# Side-chain replacements in a nanobody against a YCII-related protein

The target is a YCII-related domain-containing protein from Micrococcaceae.

Target sequence: MELRRISDWTTLVGARIELRQQGRPVCSGHVDAVTDDGAILWLVAPADKRRIYEKAEFYEAWAQEEQTGFHYRASLSPLNDH

Starting nanobody (numbered sequentially, like the target): EVQLVESGGGVVQPGGSLRLSCAASGFDYSISSMYWYRQAAGIERELIASINRNGTSHYVDSVKGRFTISRDNSENTMYLQMNSLRAEDTGLYYCAAVVRDGGGGDDTYYWGQGTLVTVSS

Structure prediction before any mutation:
């Protein structure tokens, strides 16, 4: 399973991500919300409080590329009903 | 109690300058990243600049070269120097910050009440 850095955080709502800082994994969880500008995200993990991560503090979001935007694209696809 | 209070807004002509201030209290300002947003009527708020605890700043392309963000940790105050103002810079300007709960609760994102900048000829 290969992760890629996702520079546009607005595509990540609902996705499972790994956060990294200075090249080091920090935590993983599901993105609960992202600001419209993509600068700030809220992360939820089973054993943790809802946490905020900021691009200004040099966090990076890493995900499988097929997870970005997937829940909206899948719901709009007619191929599932053929 | 967390407070962010903007000031310095006003009416200026195109090409003019304004300096906005954001006075912060109720949290550890020296280790927080600080943000400036603006909101034109009927539009979502837009991030325009940020400055982190080390003084590293970021700008969106539309203000780069015209606006300068700065911070004074001894006064718990952030500034936005706005030069070469244009009509599209008109809007409410908000400062914002992320505050960590020292008691282990959720992180919270705070906004100020905004200061109005009007650029008109």
């Amino acid at each position: 399973m290969e992760l890629r850095r996702i520079s546009d955080w607005t595509t990540l709502v609902g996705a499972r991500i790994e956060l990294r800082q200075q090249g080091r994994p920090v935590c993983s969880g599901h993105v609960d919300a992202v600001t419209d500008d993509g600068a700030i995200l809220w992360l939820v993990a089973p054993a943790d409080k809802r946490r905020i991560y900021e691009k200004a503090e040099f966090y990076e979001a890493w995900a499988q590329e097929e997870q970005t935007g997937f829940h909206y694209r899948a719901s709009l696809s007619p191929l599932n009903d053929h | 109690e967390v407070q962010l209070v903007e000031s310095g807004g006003g009416v200026v002509q195109p090409g003019g300058s304004l300096r906005l201030s954001c006075a912060a209290s109720g949290f550890d300002y020296s280790i927080s990243s600080m943000y400036w947003y603006r909101q034109a009527a009927g539009i979502e708020r837009e991030l325009i600049a940020s400055i982190n605890r080390n003084g590293t700043s970021h700008y969106v392309d539309s203000v780069k070269g015209r606006f300068t963000i700065s911070r004074d940790n001894s006064e718990n105050t952030m500034y936005l120097q706005m030069n070469s103002l244009r009509a599209e810079d008109t809007g409410l300007y908000y400062c914002a910050a992320v505050v960590r709960d020292g008691g282990g609760g959720d992180d919270t994102y705070y906004w100020g009440q905004g200061t109005l900048v009007t650029v008109s000829s």

All structures and outcomes here are computed from models of the interface, not measured.

## R100E/D106S

What happens to binding if the binder carries R100E/D106S?

Result: Predicted binding weakens. In the starting binder's CDR3 loop, R100 forms a salt bridge with target E54 and hydrogen-bonds to target I52's backbone, while D106 contacts target R50. The mutant cannot be placed reliably, so repulsion between the new glutamate and target E54 is only a plausible cause.

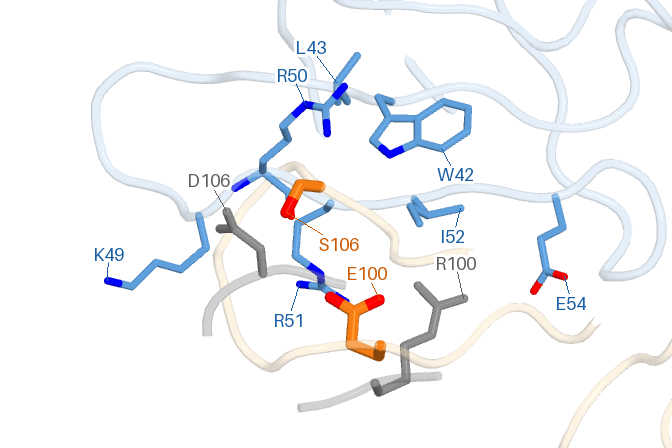
R100E/D106S overlaid on the earlier pose near target R50, I52 and E54, with old side chains gray, new ones orange and target residues blue. The close-ups each come from a single predicted structure, whose polar contacts are dashed; the text counts only contacts that most of the models share.

## D101W/D107N

Does D101W/D107N hurt binding?

Result: Yes, it is predicted to. In CDR3, D101 has no steady partner, but D107 hydrogen-bonds to the target backbone at R50 and I52 and rests against target R51. The mutant's position is uncertain, and either added bulk or lost charge could be responsible.

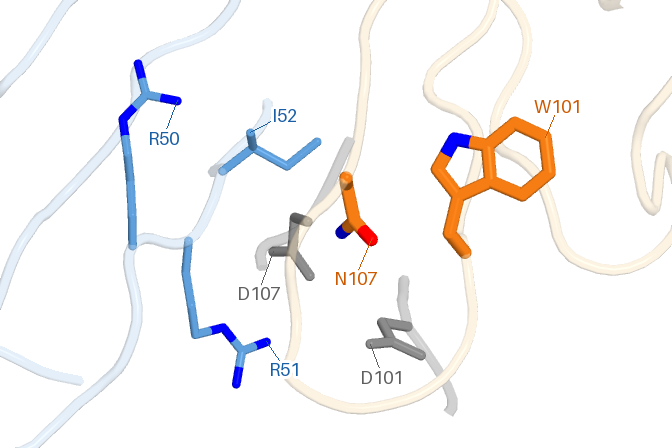
D101W/D107N with target R50, R51 and I52.

## D106N/D107E

Does D106N/D107E make the nanobody bind better?

Result: No, it is expected to bind worse. Both CDR3 aspartates lie along target R50 to I52. Neutralizing one and lengthening the other may spoil that fit, though no dependable pose confirms it.

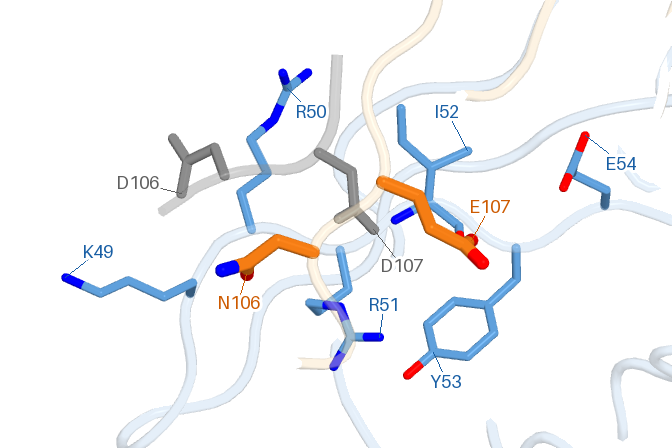
D106N/D107E overlaid on the earlier pose along target K49 to E54.

## H58R/G104S

Does H58R/G104S favor binding or disfavor it?

Result: Neither, the prediction suggests, so the start remains the running best. In CDR2, arginine reaches target K55's backbone, where histidine has no steady contact. Binder position 104 only grazes target K49 either way. The pose shifts and binder G103 gains a backbone hydrogen bond to that lysine, yet the new bonds bring no clear benefit.

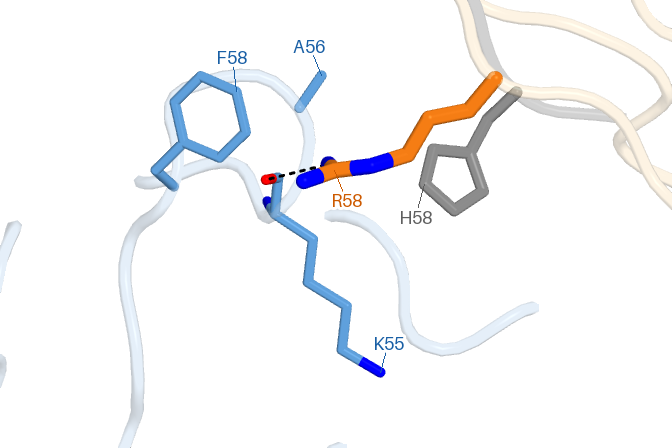
H58R with target K55, A56 and F58.

## N54Y/G103S

Would N54Y/G103S make binding worse or better?

Result: Better, as modelled, and this becomes the running best. In CDR2, N54 has no steady partner, whereas tyrosine lies against target F58. CDR3 position 103 stays unengaged. The aromatic contact is the likelier explanation, but neither replacement is tested alone.

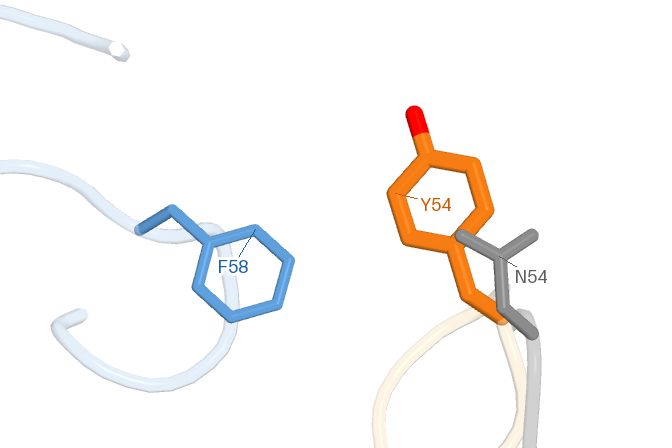
N54Y with target F58.

## D106G/D107N

What happens if we go with D106G/D107N?

Result: Predicted binding gets much weaker. Two CDR3 acids disappear beside target R50 and R51, perhaps reducing attraction to that basic stretch. The new contacts cannot be read with confidence.

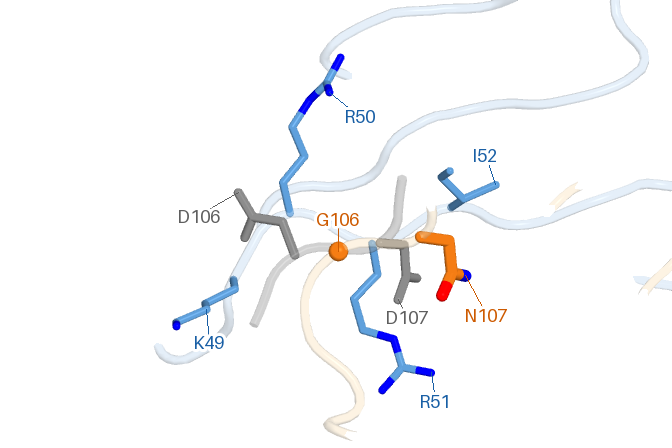
D106G/D107N with target K49 to I52.

## D106G/Y109L

Does D106G/Y109L hurt binding?

Result: No, it is predicted to help greatly, and both CDR3 replacements join the running best. Glycine gives up aspartate's hold on target R50, while leucine keeps tyrosine's contacts with target I40 and W42. Target R51 gains a salt bridge to binder D101 and loses a hydrogen bond to binder G105's backbone. Glycine may let the loop rearrange, and leucine may suit the hydrophobic patch, but their contributions cannot be separated.

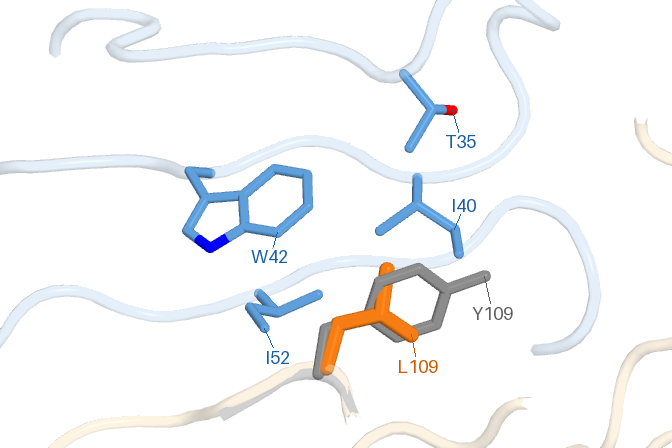
Y109L with target T35, I40, W42 and I52.

## G104T/D107Q

Does G104T/D107Q improve binding?

Result: No, computed binding is far worse, with no trustworthy pose. Binder D107 now forms a salt bridge with target R51, which neutral glutamine cannot reproduce. Binder G104 has no steady contact, though threonine there could stiffen CDR3.

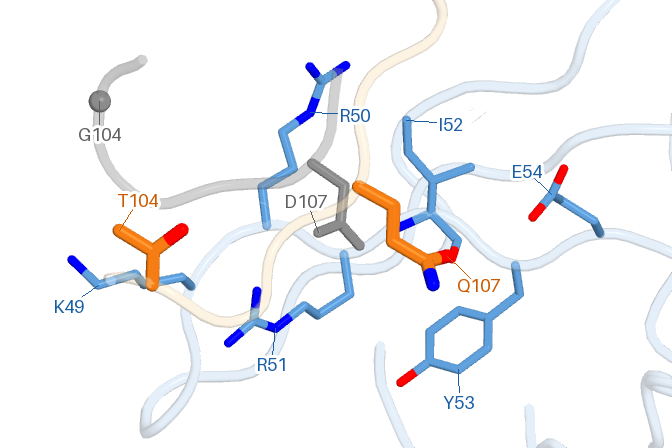
G104T/D107Q overlaid on the earlier pose along target K49 to E54.

## Y35T/T108V

Does Y35T/T108V favor binding or disfavor it?

Result: It strongly disfavors predicted binding. Y35 in CDR1 rests on target I40 and E54 and hydrogen-bonds to the latter, while T108 in CDR3 merely brushes target I52. Threonine is probably too short to stand in for tyrosine, although the mutant's placement is unresolved.

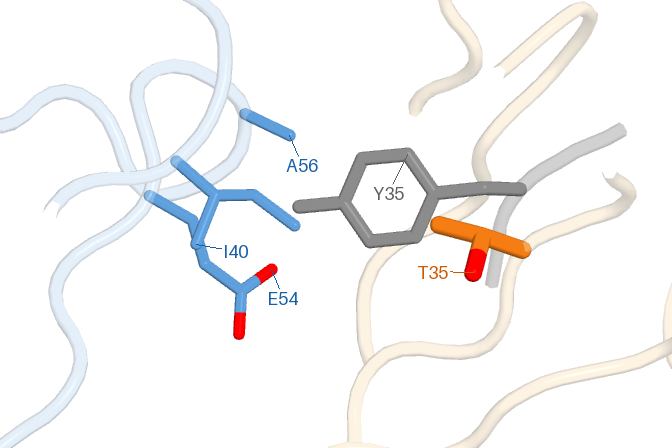
Y35T with target I40, E54 and A56.

## Y29G/D101S

Would Y29G/D101S make this binder worse or better?

Result: Far worse, by prediction. Serine loses binder D101's salt bridge to target R51, and binder R100 now sits near that same positive charge. This suggests an electrostatic penalty. CDR1 position 29 has no steady contact before or after, but glycine might loosen its loop.

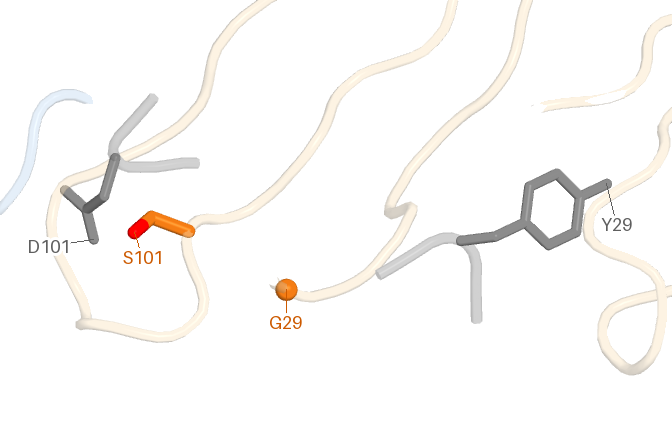
Y29G/D101S with the old binder laid onto the new pose and no target residue near enough to draw.

## Y35T/T56L

What happens to binding with Y35T/T56L?

Result: It drops sharply in the prediction, and no reliable pose emerges. The binder again loses the tyrosine spanning target I40 and E54, while CDR2 loses the threonine against target F58. Two setbacks sharing Y35T point toward the tyrosine without isolating it.

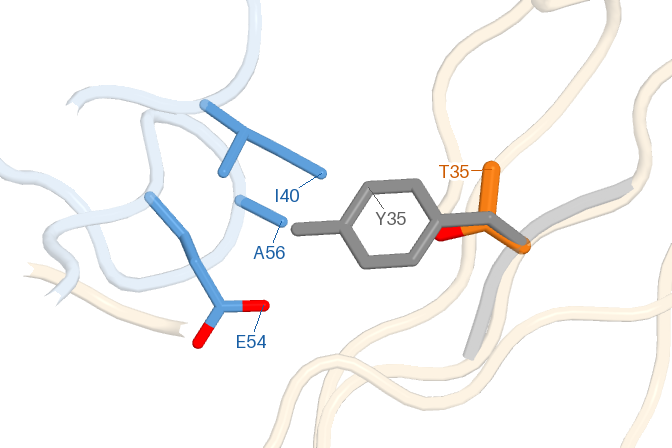
Y35T overlaid on the earlier pose near target I40, E54 and A56.

## G106D/D107S

Does G106D/D107S hurt binding?

Result: Yes, modelled binding suffers badly. In effect, a CDR3 acid moves from position 107, where it pairs with target R51, to replace a glycine that skims target K49 to R51. Net charge is unchanged, so charge placement or flexibility probably matters, though the new geometry is uncertain.

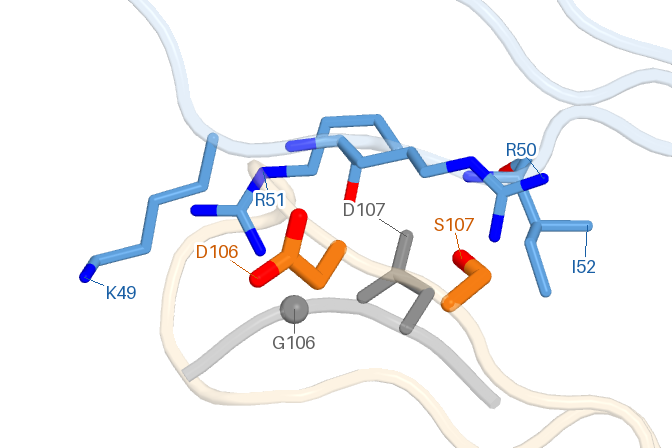
G106D/D107S overlaid on the earlier pose along target K49 to I52.

## H58N/D107N

Does H58N/D107N make the nanobody bind better?

Result: No, it is expected to bind far worse. H58 in CDR2 has no steady partner, while asparagine at binder position 107 cannot keep the salt bridge to target R51. Without a credible pose, the cause stays open.

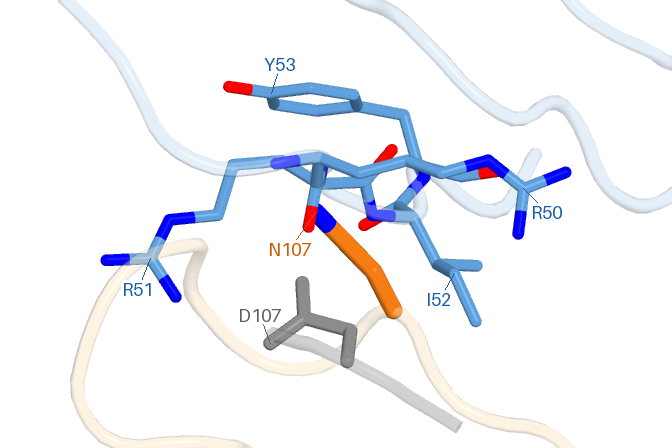
D107N overlaid on the earlier pose along target R50 to Y53.

## S33Y/T108W

Does S33Y/T108W favor binding or disfavor it?

Result: It heavily disfavors computed binding. S33 in CDR1 hydrogen-bonds to target E57, and T108 in CDR3 lightly touches target I52. Large rings may crowd these sites, but the model cannot position the mutant securely.

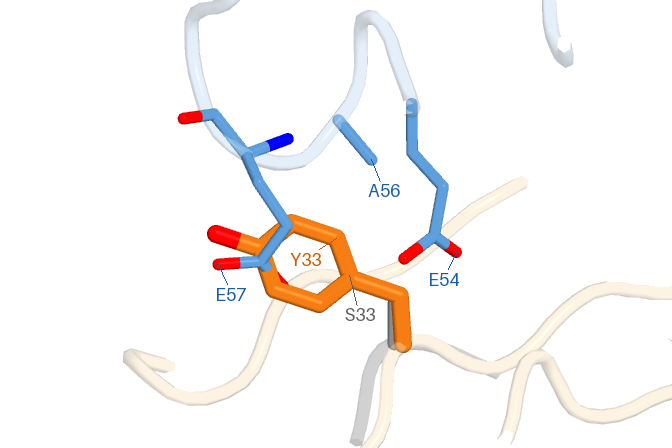
S33Y overlaid on the earlier pose near target E54, A56 and E57.

## Y29Q/D107N

Would Y29Q/D107N make binding worse or better?

Result: Better, as predicted, giving a new running best. Binder position 29 remains without a steady contact. N107 gives up aspartate's bonds and only grazes target K49, R51 and I52, and binder R100 loses its bonds to target I52 and E54. In exchange, binder G106 pairs backbone to backbone with target I52, and binder R53 adds packing and a backbone hydrogen bond to target E57.

D107N also appears in three losing mutants, so its effect seems to depend on the accompanying replacements. The contacts do not explain what Y29Q contributes.

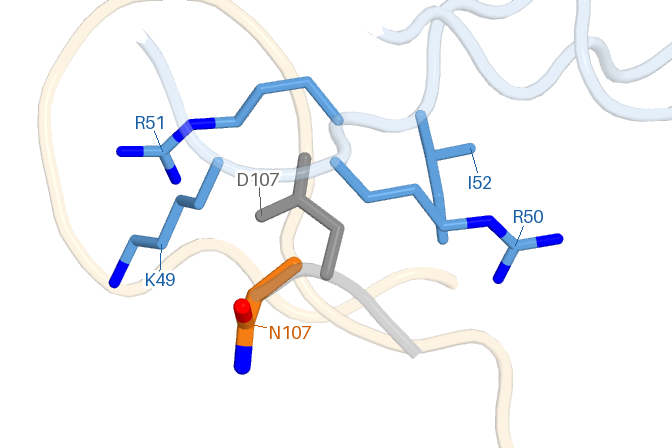
D107N with target K49 to I52.

## R53N/G105R

What happens if we go with R53N/G105R?

Result: Predicted binding falls steeply. CDR2 loses the arginine that forms a salt bridge with target E57, while CDR3 gains a bulky positive charge where glycine skims target R51, I52, Y53 and Y59. Either could be costly, and the pose is too uncertain to decide.

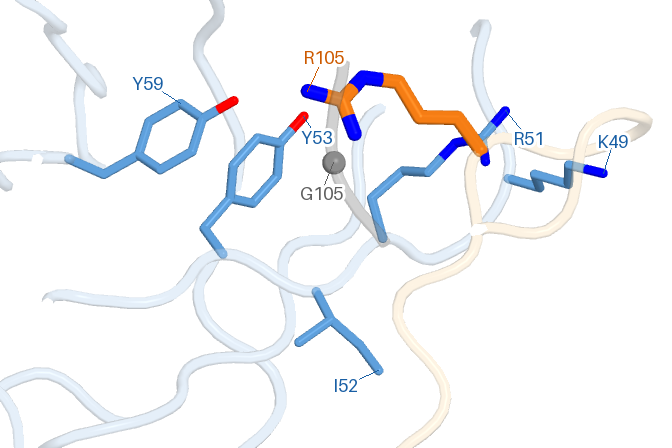
G105R overlaid on the earlier pose near target R51, I52, Y53 and Y59.

## N52H/T56I

Does N52H/T56I hurt binding?

Result: Yes, severely in the model. In CDR2, histidine trades asparagine's hydrogen bond to target A56's backbone for contacts with target E57 and F58, and isoleucine stays against F58. Binder S32 and R100 gain bonds to target E57, as does binder S103 to target R51. However, binder R53 loses its packing and backbone bond to target E57, and binder D101 loses a salt bridge to target K49. The lost interactions may be worth more than the new ones.

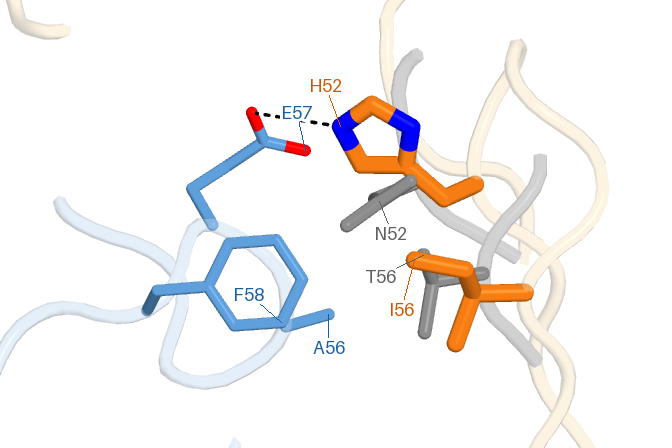
N52H/T56I with target A56, E57 and F58.

## The design carrying Y29Q/N54Y/G103S/D106G/D107N/Y109L

The overall best is predicted to bind far better than the start, with a confidently modelled interface.

Final sequence: EVQLVESGGGVVQPGGSLRLSCAASGFDQSISSMYWYRQAAGIERELIASINRYGTSHYVDSVKGRFTISRDNSENTMYLQMNSLRAEDTGLYYCAAVVRDGSGGGNTLYWGQGTLVTVSS

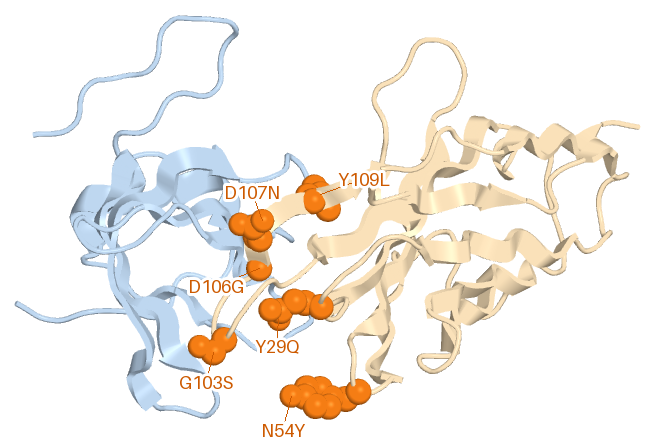
The final complex, with the target pale blue, the binder pale orange and side chains that differ from the start as orange spheres.

## What this target wants

Around target E54 to F58, the predictions favor a binder with a small hydrogen-bonding S33, an aromatic donor at Y35, a compact amide at N52 and a positive R53, with T56 against target F58. Binder Y54 arrives with an improvement, although its ring contact is not among the final ones. Binder Y37 and L47 meet target D37, and binder V98 covers target I52 and E54, but these positions go untested.

In CDR3, the predictions favor an acidic D101 facing target K49 and R51, a flexible G106 bonding to target I52's backbone, and a hydrophobic L109 on target I40 and W42. Binder position 107 accepts asparagine in only one combination tried.

They disfavor mutants that shorten binder Y35, enlarge S33 or N52, remove the charge of R53 or D101, or put arginine at 105 beside the target's basic stretch. Because every replacement comes paired with another, each of these preferences remains an inference.